Side-chain changes in a nanobody against an S24 family peptidase

The target, an S24 family peptidase from Phyllobacteriaceae (possibly one domain of it): MKPDSRRDTSNQVAIPRYAIHASAGGGAVVLSEEVEDYFTVSPDWLGRYLPRGARAGIIEARGDSMEPTIADGDILILNFSIDSSAVNDGGVFVISVDGVLLVKRLQVTVDGHILIRSDNDLYEQEKVTREFADERITVHAKVVWSGGPIRRR

The starting nanobody: QVQLQESGGGSVQAGGSLRLSCVASGSTRSIRRMDWYRQAPGKQRELVAGIDFIPPTHYGDFVKGRFTISRDNAKNTVYLQMDSLKPEDTAVYYCAARKIRFGYPDYQYWGHGTQVTVSS

Folding the sequences together gives this model.
Amino acid sequence: MKPDSRRDTSNQVAIPRYAIHASAGGGAVVLSEEVEDYFTVSPDWLGRYLPRGARAGIIEARGDSMEPTIADGDILILNFSIDSSAVNDGGVFVISVDGVLLVKRLQVTVDGHILIRSDNDLYEQEKVTREFADERITVHAKVVWSGGPIRRR
Amino acid sequence: QVQLQESGGGSVQAGGSLRLSCVASGSTRSIRRMDWYRQAPGKQRELVAGIDFIPPTHYGDFVKGRFTISRDNAKNTVYLQMDSLKPEDTAVYYCAARKIRFGYPDYQYWGHGTQVTVSS
């Protein structure tokens, strides 16, 4: 069976892919609401990574701060239907800090601090208070899958 | 510690338009999403539209392309442009803001509401 251009939804899920935009002001990244593309996958495959009914989206990773976990240009599948329990369990998230959009590993520690970590150990790790995080950090989505072309290296 | 203030409600004839505004103040930098809800007398409160920083906006099924949610981050303001209004749209419209809290359950802040009345 061949899906047509209008999205056959009888037994498939279409995940929208979005562009990331930087403002001319040099500090903010604003996603376009325009869908660049759709990734069509089976519900069973997607269900390995997302609860049923969760809102999903795809973005392209930029930079090397999460290497080797996420490479520059990788496709990230995001779960937008998260709450504080997802953050408290830890993982890799799309966040903004003072308007700057980042992909980071977050951990809430028992002493009430938040670790903001780059998986690439060439980057500094940050530990901030809960009060700082509650005021200045927005958690947008959890990264549940990443992938890209096989690299020679 | 988020305060939300709605404005822009009022009375309009069927087929007309209104633009609602919601200004957020206080601890606004970490708001994850903002929504518009509405509640008619004797009905349950229902989602009208929602806007996150990243994902697409979303709308209740009854909207059918008639309403548009947007935001101005510099003013900490979210708008609801309502076109082709019907008497069924008569309700109190509430702005809501949601934060993901570290180490605590989520919290949702509510405005006081603004009345929209659509006469036939």

Residues are numbered sequentially along each chain, not by an antibody scheme. In the starting model, the binder's CDR1 lay along target residues 134 to 140, CDR2 met target Tyr18, Leu31, Arg55 and Phe80, and CDR3 covered a largely helical patch around target Ser84, Val87 and Ala133. All structures and binding outcomes here are computed, and none has been tested experimentally. Each step changed the working design, the best one up to that point.

Step 1. S27D, I100Y and F102D were made together. In CDR1, Ser27 had hydrogen-bonded to target Glu135, while in CDR3, Ile100 and Phe102 had rested against target Val87, Val139 and their neighbours. The set was predicted to be strongly affinity-reducing and was dropped. No reliable pose emerged, plausibly because one aspartate faced a negative charge and the other a hydrophobic pocket.

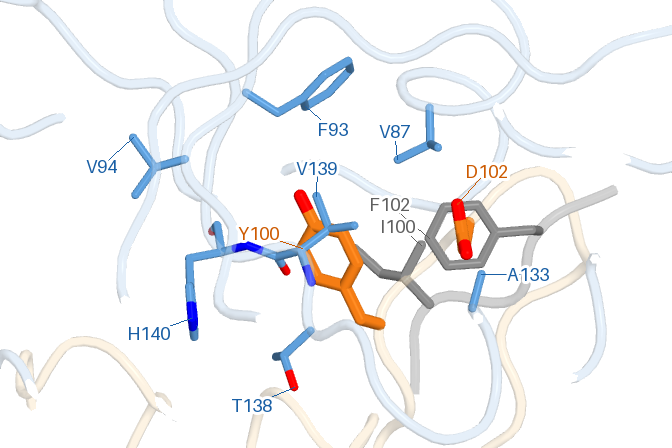
F102D and I100Y overlaid on the earlier pose near target Val87 and Val139, with old side chains gray, new ones orange and target residues blue. Only one of the repeated predictions is pictured each time, with dashes for its possible hydrogen bonds; only those that persist from model to model count as bonds in the text.

Step 2. S30Y replaced a CDR1 hydrogen bond donor to the backbone of target Asp134. In CDR2, D52E lengthened the salt-bridge partner of target Arg55, and I54D replaced a side chain touching target Leu31, Phe80, Leu101 and His140. The complex was predicted to bind far less tightly than with the working design, which stayed. The model could not place the variant, perhaps because Asp54 brought charge to an oily surface.

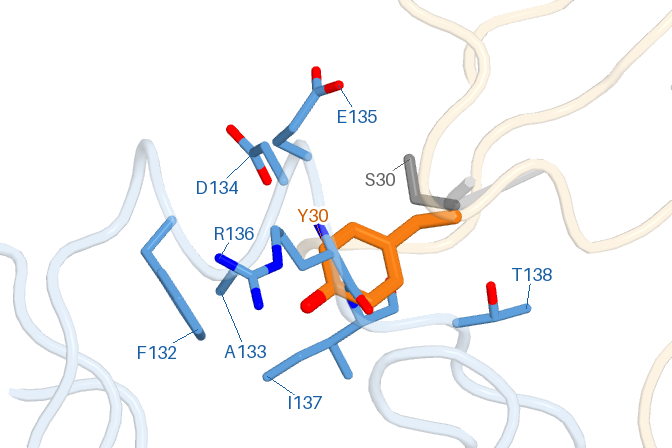
S30Y overlaid on the earlier pose beside target Asp134, Glu135 and Arg136.

Step 3. T57N altered a CDR2 residue with no lasting target contact. After it, the predicted affinity was higher, and the variant became the working design. Asn57 made no steady contact either, but binder Ile54 now reached target Tyr18 and Arg55, Arg32 bonded to the backbone of target Ile82, and Asp106 lost one bond to target Ser84. Any benefit was presumably indirect.

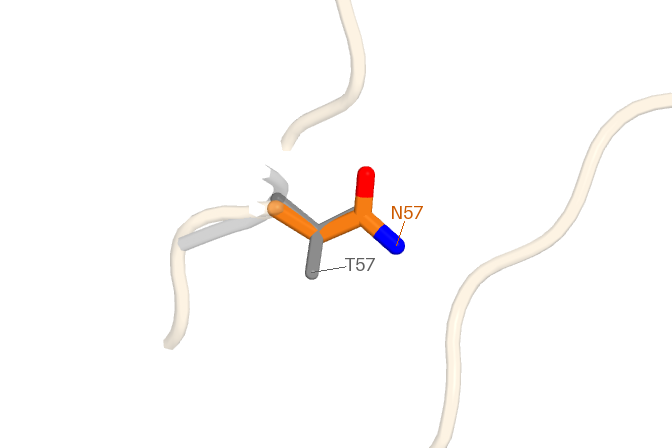
T57N, with the old binder overlaid on the new pose and no target residue near enough to draw.

Step 4. D52N, F53V and H58N all fell in CDR2. Asp52 had salt-bridged and His58 hydrogen-bonded to target Arg55, and Phe53 had leaned on target Leu31, Phe80 and His140. The variant was a better predicted binder and was kept. Asn52 lay against target Arg55, Val53 and Asn58 only grazed the target, and binder Arg32 gained contact with target Asp83. These mostly lighter contacts did not explain the gain.

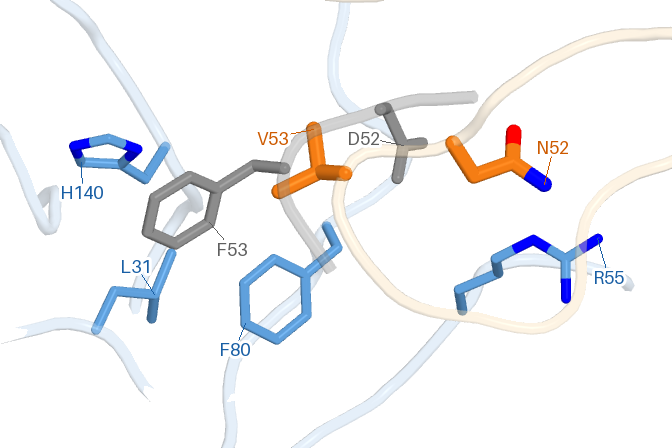
F53V and D52N with target Leu31, Arg55, Phe80 and His140.

Step 5. S30G, Y104R and D106N came next. Ser30 had brushed target Ile137, and in CDR3, Tyr104 had contacted target Asn88 and Arg130 and Asp106 had hydrogen-bonded to target Ser84. Here the changes sharply lowered predicted binding and were discarded. No dependable pose remained. Disturbing the bonds to target Ser84 may have contributed, but no single change could be blamed.

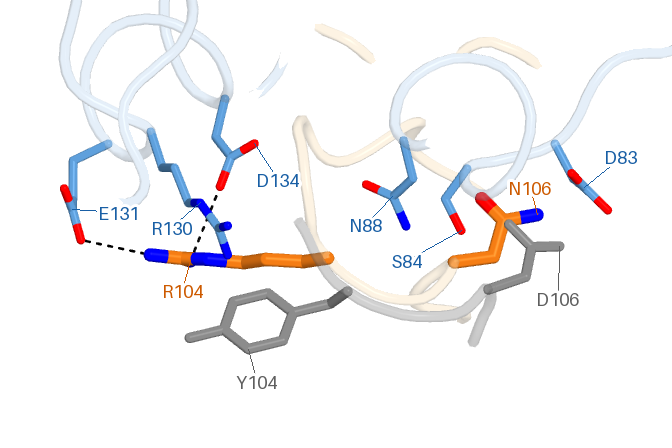
Y104R and D106N near target Ser84, Asn88 and Arg130.

Step 6. S27M, N58Q, F102G and P105L spanned all three loops. Ser27 had bonded to target Glu135, Asn58 and Pro105 had skimmed target Arg55 and Ser84 respectively, and Phe102 had filled the pocket of target Val87, Ile114, Ala133, Ile137 and Val139. With these changes, the binder was expected to bind much less tightly, so they were set aside. Its position became uncertain, probably in part because glycine left that pocket empty.

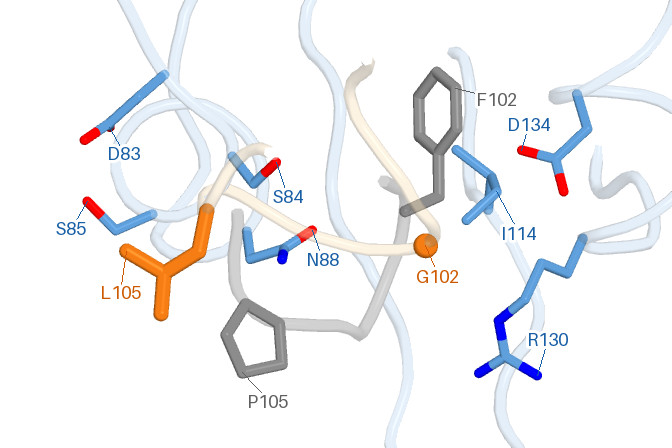
F102G and P105L overlaid on the earlier pose near target Ser84, Ile114 and Arg130.

Step 7. S30T was combined with R98Q, Y104K and Y107E in CDR3. Ser30 had brushed target Ile137, Tyr104 had contacted target Asn88 and Arg130, and Arg98 and Tyr107 had no steady partners. The set was predicted to be affinity-enhancing and was carried forward. Thr30 settled against target Glu135 and Arg136, and Lys104 formed a salt bridge with target Asp134 despite the nearby positive charge of target Arg130. Binder Arg32 shifted its bonds to the backbone of target Phe80, Val139 and His140. Any of these could have helped, while Gln98 and Glu107 made no lasting contact.

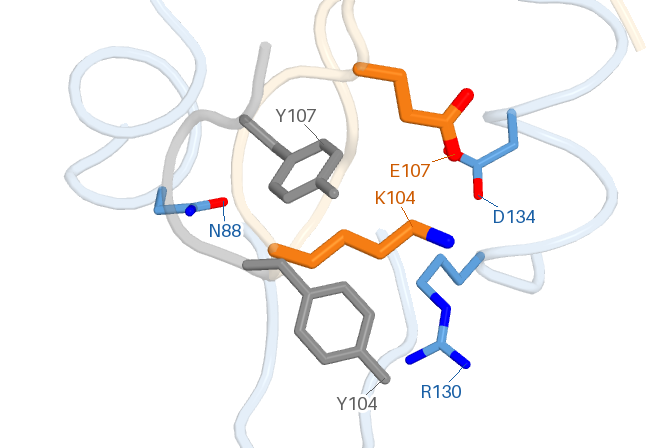
Y104K and Y107E with target Asn88, Arg130 and Asp134.

Step 8. T30G, N57T, K104R and D106S followed. Thr30 had touched target Glu135 and Arg136, Asn57 nothing steadily, Lys104 target Asp134, and Asp106 target Asp83 and Ser84. The modelled complex bound less tightly, and the working design stayed. Arg104 kept the salt bridge, Ser106 kept the bonds to target Ser84, and Thr57 grazed target Glu33. Gly30 retained only faint contacts, making it a reasonable suspect.

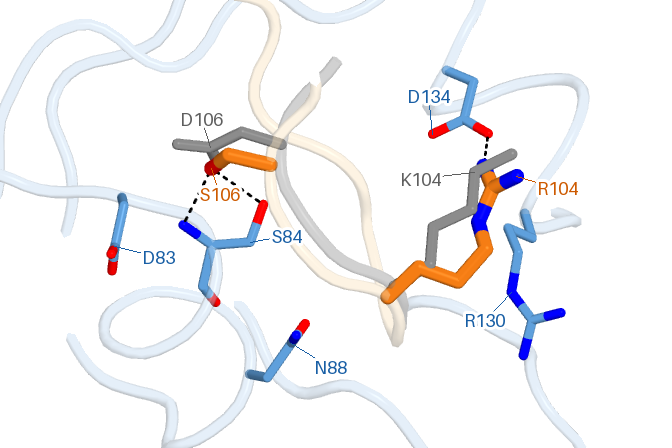
K104R and D106S with target Asp83, Ser84, Arg130 and Asp134.

Step 9. T30A, P55T, R101H and G103F were tried together. Thr30 had lain on target Glu135 and Arg136, and Pro55 in CDR2 on target Tyr18 and Glu33. In CDR3, Arg101 had salt-bridged to target Asp134 and the Gly103 backbone had bonded to target Asn88. Afterwards the predicted affinity was far lower, and none was kept. The pose was unresolved, possibly because mostly neutral histidine weakened the salt bridge or phenylalanine crowded the loop.

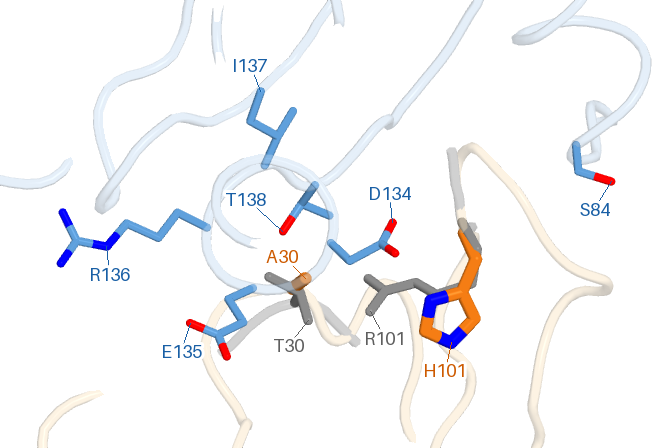
T30A and R101H near target Asp134, Glu135 and Arg136.

Step 10. I31L, R32W and P105Y replaced two residues that skimmed the target, Ile31 at Thr138 and Pro105 at Ser84, and CDR1's Arg32, which bonded to the backbone of target Phe80, Val139 and His140. The variant was a far worse predicted binder and was dropped. It had no trustworthy pose. Tryptophan, with one side-chain donor, probably could not reproduce arginine's fan of hydrogen bonds.

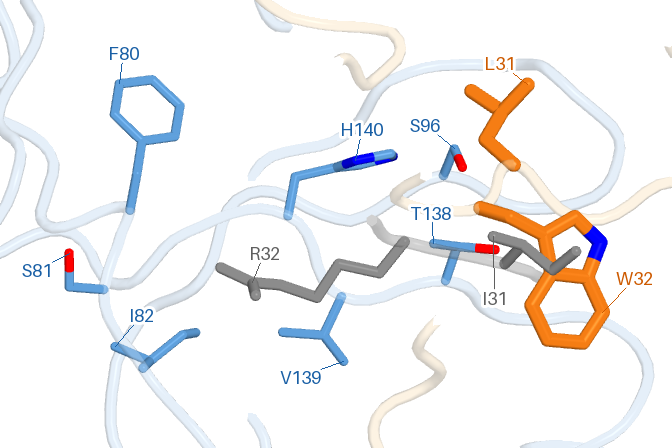
R32W and I31L near target Phe80, Thr138, Val139 and His140.

Step 11. T30W, R101Q, K104R and D106E altered the binder's contact with target Glu135 and Arg136, both its salt bridges to target Asp134, and its bonds to target Ser84. Here predicted binding fell steeply, leaving the working design unchanged. No pose was convincing. The bulk of Trp30 and the lost charge at binder position 101 were plausible causes.

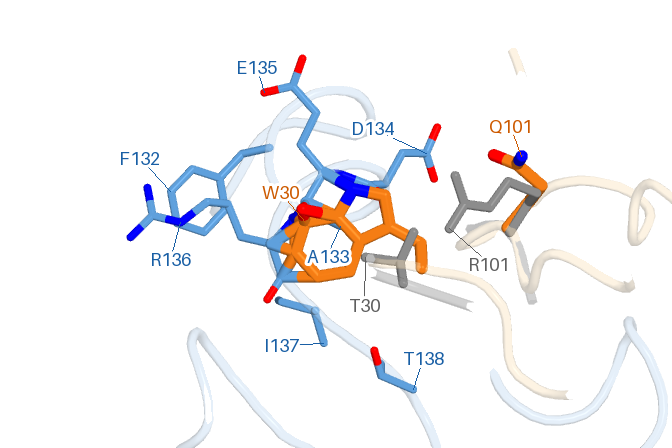
T30W and R101Q near target Asp134, Glu135 and Arg136.

Step 12. T30G alone removed the side chain lying against target Glu135 and Arg136. With it, the binder was expected to bind far less tightly, so threonine stayed. Gly30 only brushed target Thr138, and binder Pro56 lost contact with target Arg55, although Asp106 gained some with target Ser84. Threonine probably both filled space and stiffened CDR1. Why step 8, which included this change, suffered less was unclear.

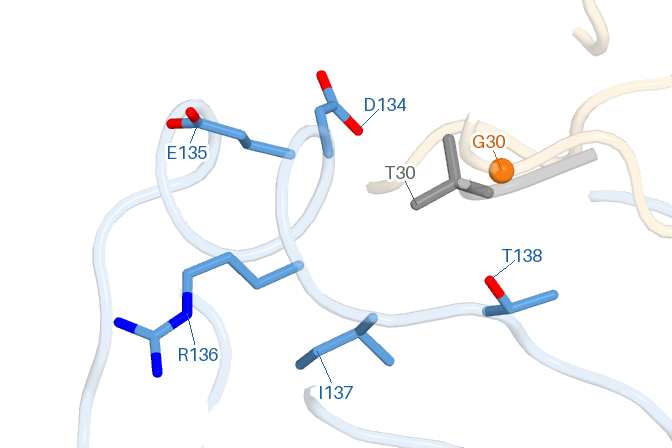
T30G beside target Asp134 to Thr138.

Step 13. P55G removed the CDR2 ring that had rested on target Tyr18 and Glu33. The change was predicted to be affinity-enhancing and was kept. Gly55 made only slight contact with target Tyr18 and Phe80, but binder Asn52 gained a hydrogen bond to target Arg55. A more flexible backbone may have let the loop settle better.

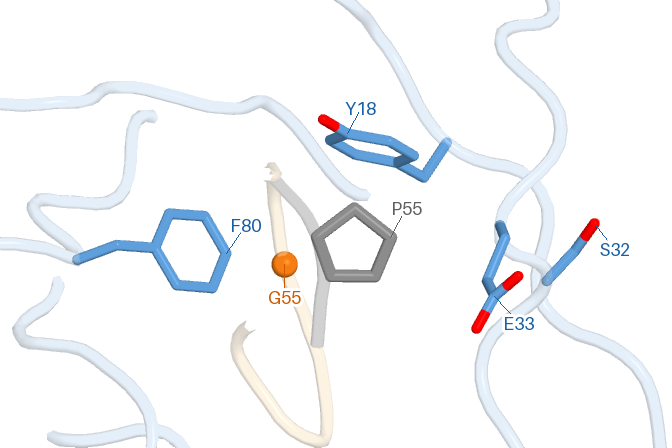
P55G with target Tyr18, Ser32, Glu33 and Phe80.

Step 14. N57T restored the original threonine at a position still without a steady partner. The modelled complex bound more tightly, and this became the working design. Thr57 made no lasting contact, but binder Ile54 gained a backbone-to-backbone hydrogen bond with target Leu31, which Pro56 now also touched, while Val53 left target His140. Since the opposite change had helped in step 3, the preference here probably depended on the surrounding loop.

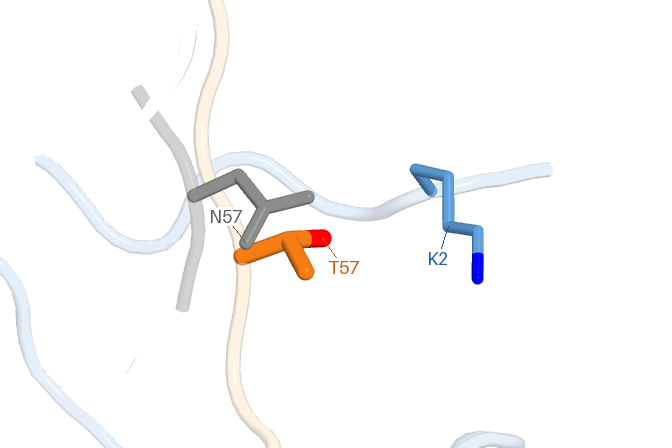
N57T with target Lys2.

Step 15. I54Q, P56N and G103Y were combined. Ile54 had contacted target Leu31 and His140, Pro56 target Tyr18, Leu31 and Phe80, and Gly103 target Asn88. After these changes, the predicted affinity was much lower, and they were discarded. The variant could not be placed reliably. Polar amides probably suited the hydrophobic patch poorly, and Tyr103 may have lacked room.

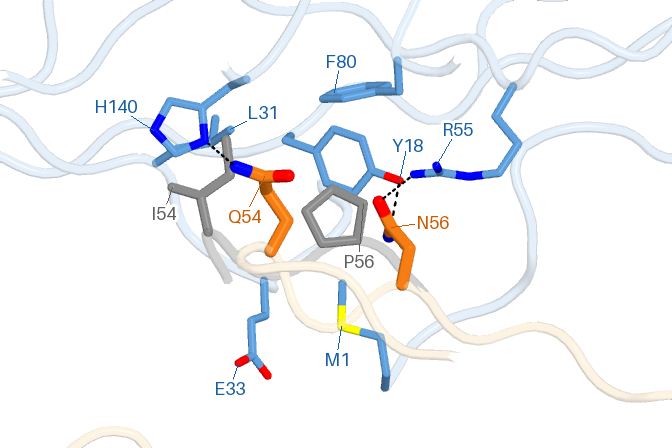
I54Q and P56N near target Tyr18, Leu31, Phe80 and His140.

Step 16. G55L, K99F and F102L replaced a glycine grazing target Leu31, a CDR3 lysine without steady contacts, and the ring in the pocket by target Val87 and Ile114. The variant was a far worse predicted binder and was not kept. No stable placement emerged. Leucine may have underfilled the pocket, though either other change could have distorted its loop.

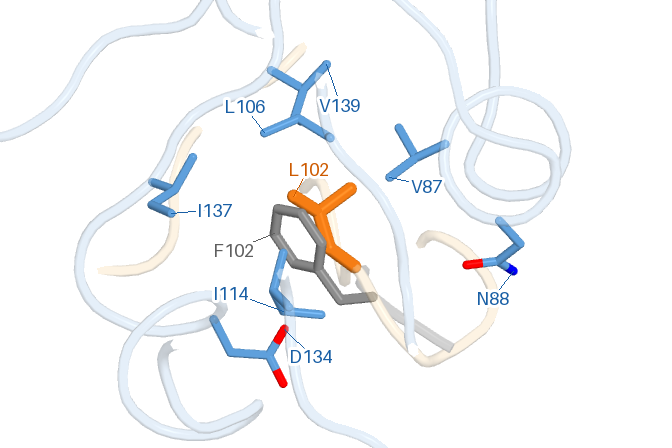
F102L overlaid on the earlier pose among target Val87, Ile114, Ile137 and Val139.

The best design came from step 14 and carried S30T, D52N, F53V, P55G, H58N, R98Q, Y104K and Y107E. It had a confidently modelled interface and far better predicted binding than the start.

Its sequence: QVQLQESGGGSVQAGGSLRLSCVASGSTRTIRRMDWYRQAPGKQRELVAGINVIGPTNYGDFVKGRFTISRDNAKNTVYLQMDSLKPEDTAVYYCAAQKIRFGKPDEQYWGHGTQVTVSS

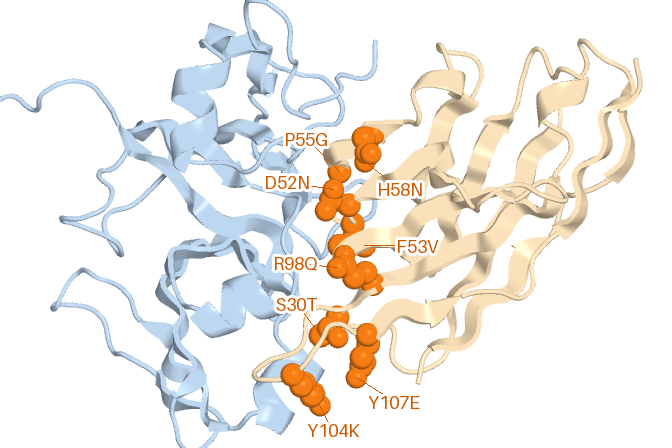
The final complex, with the target pale blue, the binder pale orange and side chains that differ from the start as orange spheres.

Against this target, the predictions favor two hydrophobic anchors: binder Ile100 and Phe102 around target Val87 and Val139, and binder Ile54 and Pro56 around target Leu31. They favor polar support from Arg32 at the target backbone, Arg101 and Lys104 at target Asp134, Asp106 at target Ser84, and Asn52 at target Arg55. Single changes supported threonine over glycine at binder position 30, glycine over proline at 55, and a context-dependent choice at 57. The other preferences are less certain, resting on contacts and grouped changes. These suggest avoiding polar or smaller residues at the anchors, bulky rings at binder positions 30, 32 and 103, and loss of the positive charge at 101.